# Tuning an antibody Fv against a DUF424 protein

The target, a DUF424 domain-containing protein from Methanomicrobiales: MLLRIHRSAENREVVGICDRELVGKTLNEGPVSISITSAFFGDTPASEEEIRRALDTSDNITMFGERCITLAIEHGAIDRESCKFVEGIPYATIIRL

The starting antibody Fv: VH: QVQLVESGGGVVQPGRSLRLSCAASGFTISDYNTHWVRQAPGKGLEWVAVIDEFDVFKYSVDSVKGRFTISRDNSKNTLFLQMNSLRAEDTAVYYCAKGNFSSLGSIYLSVWGQGTTVTVSS VL: QSVLTQPPSVSAAPGQKVTISCSGSSSNIGRYGVSWYQQLPGTAPKLLIYDDNKRPSGIPDRFSGSKSGTSTTLGITGLQTGDEADYYCGTGLDSVYRWVFGGGTKLTVL

Residues marked VH or VL belong to the antibody, numbered sequentially along each chain, and all others belong to the target. The structures are modelled, so read every effect on binding as a prediction and not a measurement.

VH CDR-H2 runs alongside the target strand carrying Ser33 and Ser35, resting its side chains on a hydrophobic patch around Phe40 and Phe64. VH CDR-H3 meets Glu10, Arg12 and the C-terminal Leu97, while VL CDR-L3 reaches Lys84. Each design is built from and compared with the best so far, called the reference.

## The contacts at Glu10, Arg12 and Lys84

The first design changes VH Phe101 to Tyr. The phenylalanine lies against Arg12, and its backbone hydrogen-bonds to Glu10. Predicted binding is far weaker, and no reliable pose emerges. The added hydroxyl may be hard to accommodate, though no contacts confirm this.

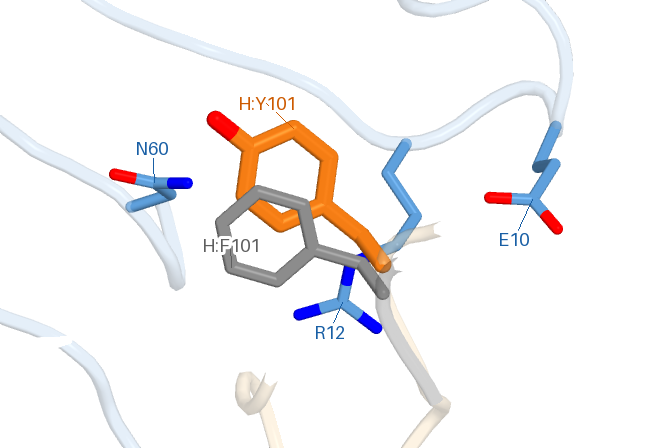
VH Phe101 to Tyr beside Glu10, Arg12 and Asn60, with the old side chain gray, the new one orange and target residues blue. Dashes in these pictures mark polar contacts in a single prediction; the text counts only contacts that most of the models share.

The next design pairs VH Asn100 to Ser with VH Ser102 to Ala. The asparagine hydrogen-bonds to Glu10, and the serine's backbone to Arg12. The pair is predicted to destabilize the complex greatly, leaving its arrangement uncertain. A shorter side chain might not reach Glu10, but either substitution could be responsible.

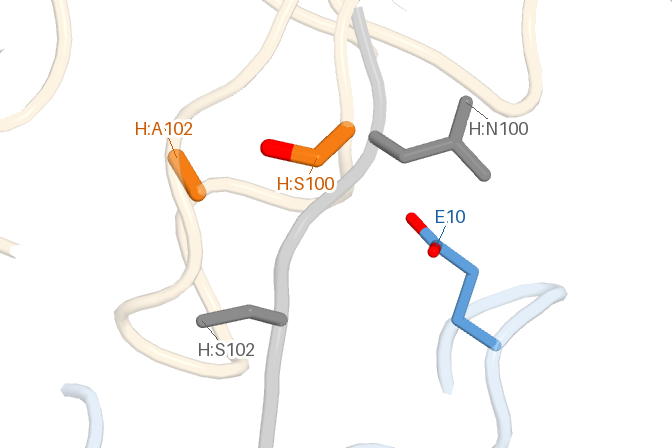
VH Asn100 to Ser and VH Ser102 to Ala near Glu10, overlaid on the earlier pose.

VL Asp94 to Ser replaces a residue that holds Lys84 through a salt bridge and a backbone hydrogen bond. The modelled interaction gets much weaker. Serine only grazes Lys84, which suggests that a negative charge is what secures this loop to the lysine.

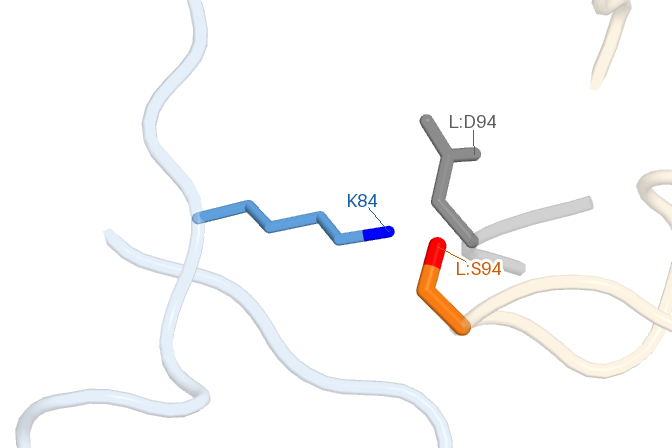
VL Asp94 to Ser next to Lys84.

## CDR-H2 along the target strand

VH Tyr59 to Val exchanges a ring resting on Val32 for a small branched side chain. Predicted binding is stronger, and this design becomes the reference. Valine only brushes Pro31 and Val32, and VL Val96 loses its contact with Ile95, so the contacts do not explain the gain. Valine's preference for an extended backbone may help the strands pair.

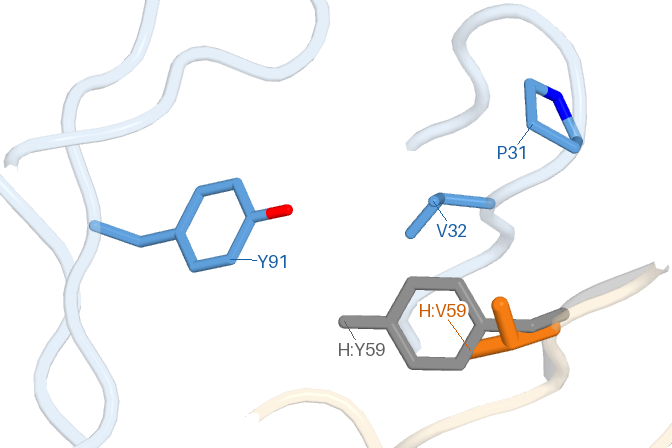
VH Tyr59 to Val with Pro31, Val32 and Tyr91.

VH Val56 to Phe enlarges a residue that touches Phe40 and shares a backbone hydrogen bond with Ser35. The design is far inferior by the score and cannot be placed with confidence. With the backbone held against the target strand, there is probably too little room for a rigid ring.

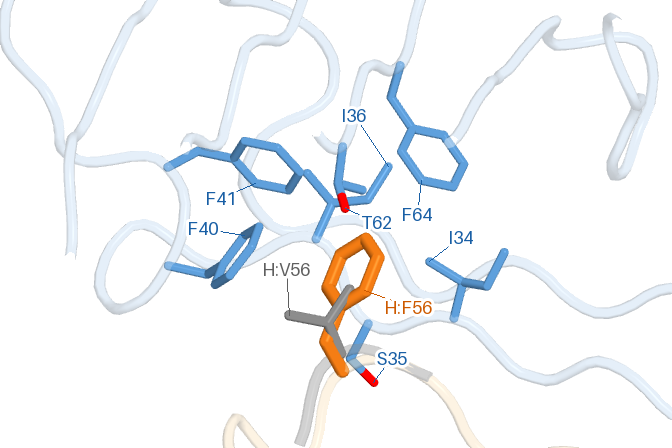
VH Val56 to Phe among Ile34, Ser35, Phe40 and Phe64.

Two positions along, VH Lys58 to Ile alters a residue whose backbone pairs with that of Ser33. Predicted binding is much weaker, with no dependable pose. Isoleucine can form the same backbone bond, so that contact alone does not account for the loss.

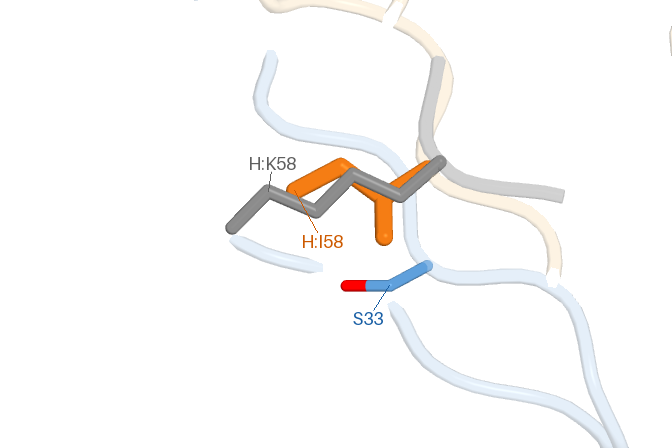
VH Lys58 to Ile opposite Ser33.

VH Phe54 to Asn puts a small amide in place of a ring nestled against His6, Val14 and Phe40. This is predicted to destabilize the complex severely. Asparagine keeps only Phe40. Although new contacts form elsewhere, VH Asn100 and VH Phe101 lose their bonds to Glu10, and the latter leaves Arg12. The ring seems to be an anchor that also helps position CDR-H3.

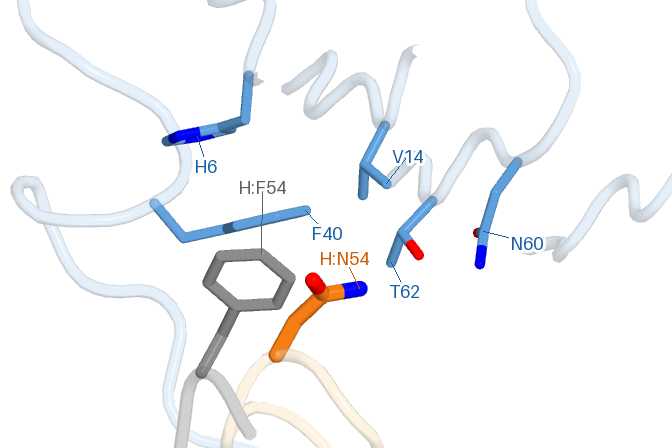
VH Phe54 to Asn facing His6, Val14 and Phe40.

VH Phe54 to Asp offers the same three target residues a carboxylate. The modelled interaction again gets far weaker, this time without a trustworthy pose. Burying a charge is costly, and both polar replacements point to a patch that needs hydrophobic bulk.

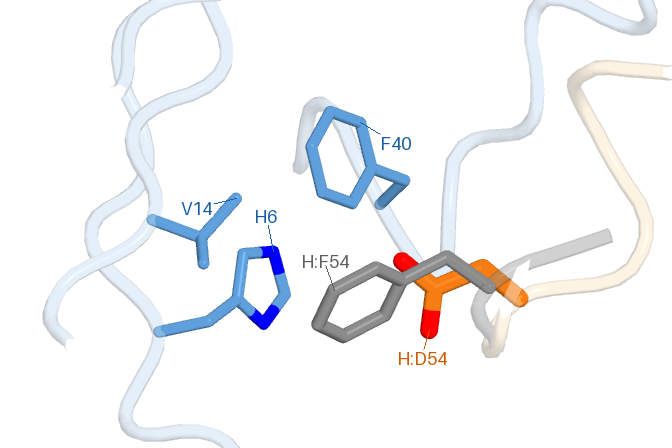
VH Phe54 to Asp, overlaid on the earlier pose, with His6, Val14 and Phe40.

## CDR-H3 and the CDR-H2 strand

VH Gly99 to Ala adds a methyl group at a position with no persistent target contact. The design is superior by the score and becomes the reference, retaining VH Val59. Alanine makes no lasting contact either. The benefit may be indirect, since alanine restricts the backbone and could steady the base of CDR-H3.

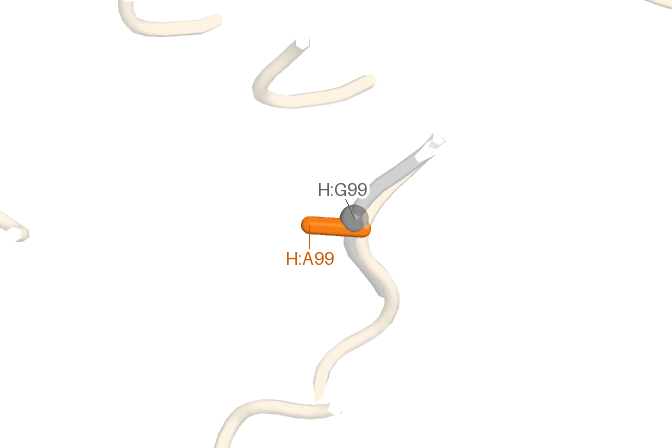
VH Gly99 to Ala, with no target residue near enough to show.

VH Lys58 to Ile now comes together with VH Phe101 to Trp. The original residues bond through their backbones to Ser33 and Glu10 respectively, and the phenyl ring meets Arg12. Predicted binding is weaker. All these contacts survive, and tryptophan also reaches Ile95, so the contacts leave the decline unexplained.

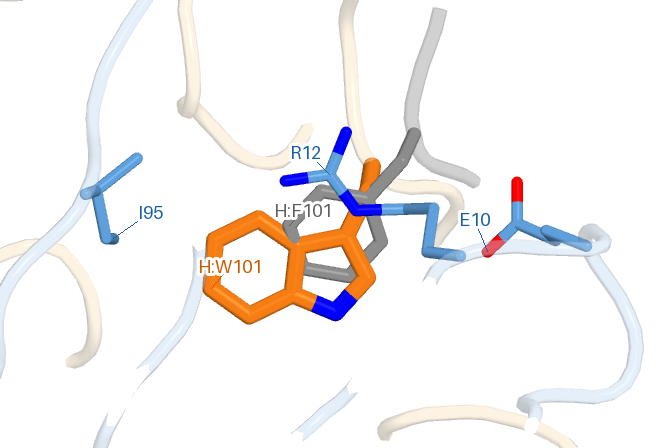
VH Phe101 to Trp with Glu10, Arg12 and Ile95.

Another design combines VH Val56 to Ile, at Ser35 and Phe40, with VH Phe101 to Pro, at Glu10 and Arg12. The modelled interaction gets much weaker. Isoleucine preserves the valine's contacts and adds Phe64. Proline touches Glu10 and Arg12 but loses the backbone hydrogen bond. Its lack of an amide hydrogen is a plausible cause, though neither substitution is tested alone.

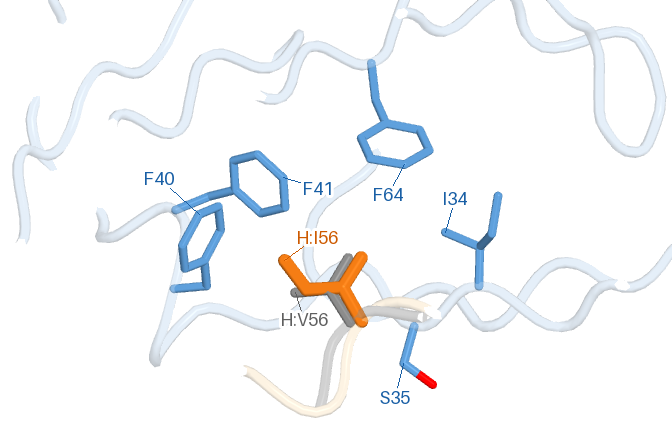
VH Val56 to Ile near Ser35, Phe40 and Phe64.

VH Lys58 to Asn and VH Phe101 to Asp revisit the Ser33 pairing and the contacts with Glu10 and Arg12. By the score, this design is far inferior. The Ser33 bond persists, aspartate forms a salt bridge with Arg12, and some packing appears elsewhere. However, Glu10 loses its hydrogen bonds to VH positions 100 and 101 and its contact with VH Tyr32. Repulsion between the two acids may outweigh the new bridge, though the asparagine could also contribute.

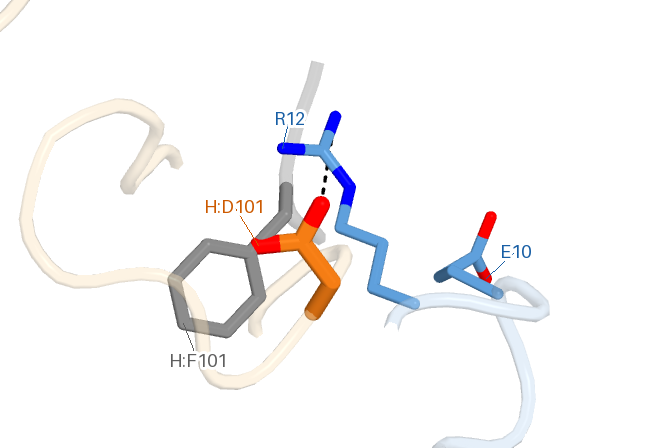
VH Phe101 to Asp beside Glu10 and Arg12.

## The target's C-terminal segment

VL Ser95 to Tyr replaces a residue that hydrogen-bonds to Thr93. Predicted binding is essentially unchanged, so the reference keeps its serine. Tyrosine gives up the bond and leans on Ile95, apparently an even trade.

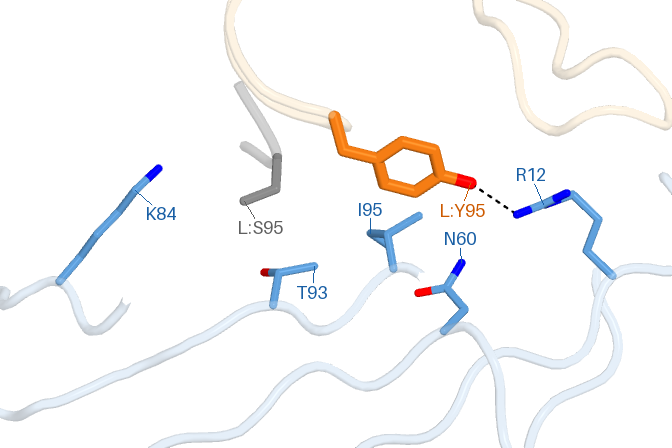
VL Ser95 to Tyr with Thr93, Ile95 and nearby target residues.

VH Ser30 to Gly is paired with VH Gly105 to Leu. The serine has no regular target contact, and the glycine only skims Leu97. The pair is predicted to stabilize the complex, and both substitutions enter the reference. The new leucine lies against Ile95 and Leu97, while VH Leu104 gains contacts with Asp59, Asn60 and Ile95. VH Gly30 still makes no steady contact. Fuller hydrophobic packing is the likeliest explanation, but the two effects cannot be separated.

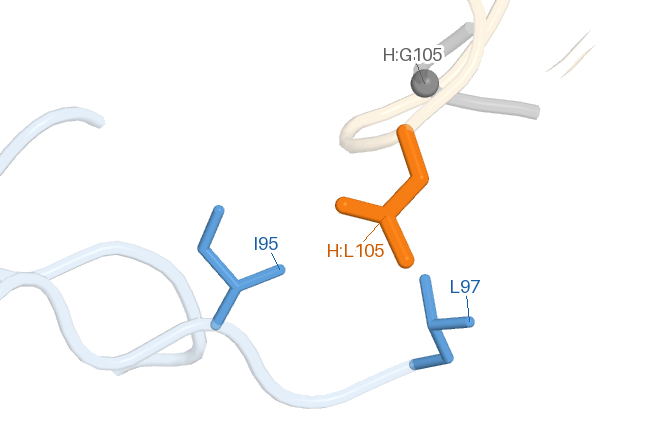
VH Gly105 to Leu beside Ile95 and Leu97, with the old binder overlaid on the new pose.

VH Lys58 to Trp changes the partner of Ser33, while VH Phe101 to Asp changes that of Glu10 and Arg12. Together they make predicted binding far weaker, and no convincing pose results. The cause is unclear, but the outcome matches earlier designs that alter these positions.

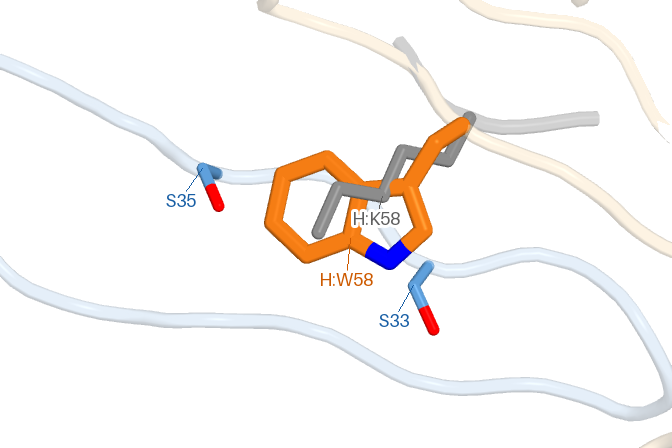
VH Lys58 to Trp near Ser33 and Ser35.

VH Leu104 to Arg and VH Leu105 to Tyr replace the leucines covering Asp59, Asn60, Ile95 and Leu97. The modelled interaction gets weaker. Arginine forms a salt bridge with Asp59 but leaves Asn60 and Ile95. Tyrosine keeps the packing, extends it to Arg96, and hydrogen-bonds to the backbones of Arg96 and Leu97. These polar bonds may not repay the cost of displacing water and losing a leucine's fit.

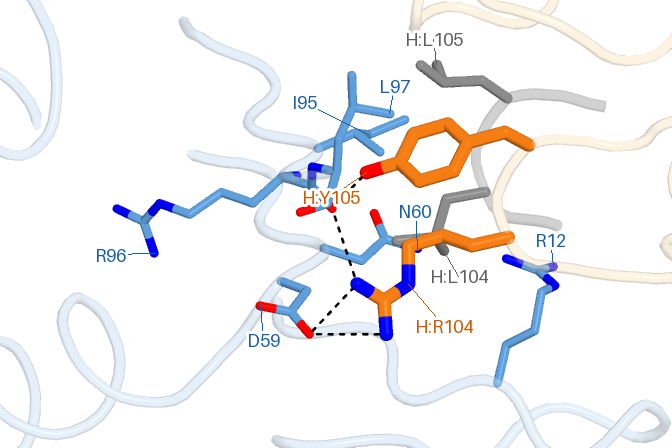
VH Leu104 to Arg and VH Leu105 to Tyr with Asp59, Asn60, Ile95, Arg96 and Leu97.

## The interface as a whole

The best design carries VH Ser30 to Gly, VH Tyr59 to Val, VH Gly99 to Ala and VH Gly105 to Leu. Its predicted binding is far stronger than that of the starting Fv, and its interface is modelled with confidence.

Its sequence: VH: QVQLVESGGGVVQPGRSLRLSCAASGFTIGDYNTHWVRQAPGKGLEWVAVIDEFDVFKVSVDSVKGRFTISRDNSKNTLFLQMNSLRAEDTAVYYCAKANFSSLLSIYLSVWGQGTTVTVSS VL: QSVLTQPPSVSAAPGQKVTISCSGSSSNIGRYGVSWYQQLPGTAPKLLIYDDNKRPSGIPDRFSGSKSGTSTTLGITGLQTGDEADYYCGTGLDSVYRWVFGGGTKLTVL

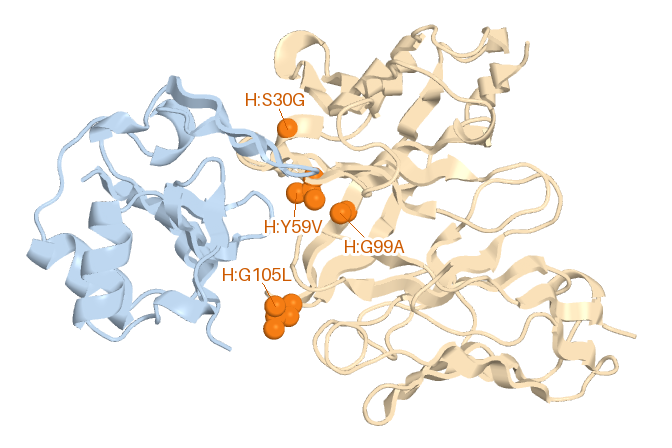
The final complex, with the target pale blue, the Fv pale orange and the substituted side chains as orange spheres.

The predictions favor a CDR-H2 that pairs its backbone with the target strand and covers the hydrophobic patch with VH Phe54, a compact VH Val56 and VH Phe57, which is never varied. They prefer lysine at VH 58, valine over tyrosine at VH 59, and an acid at VL 94 facing Lys84. In CDR-H3, they favor VH Ala99 at the base, VH Asn100 and VH Phe101 bonded to Glu10, and leucines at VH 104 and 105 against the C-terminal segment.

They argue against small polar residues at VH 54, a ring at VH 56 and replacing VH Phe101. Designs that gain a salt bridge while surrendering existing packing or the bonds to Glu10 are also predicted to bind more weakly.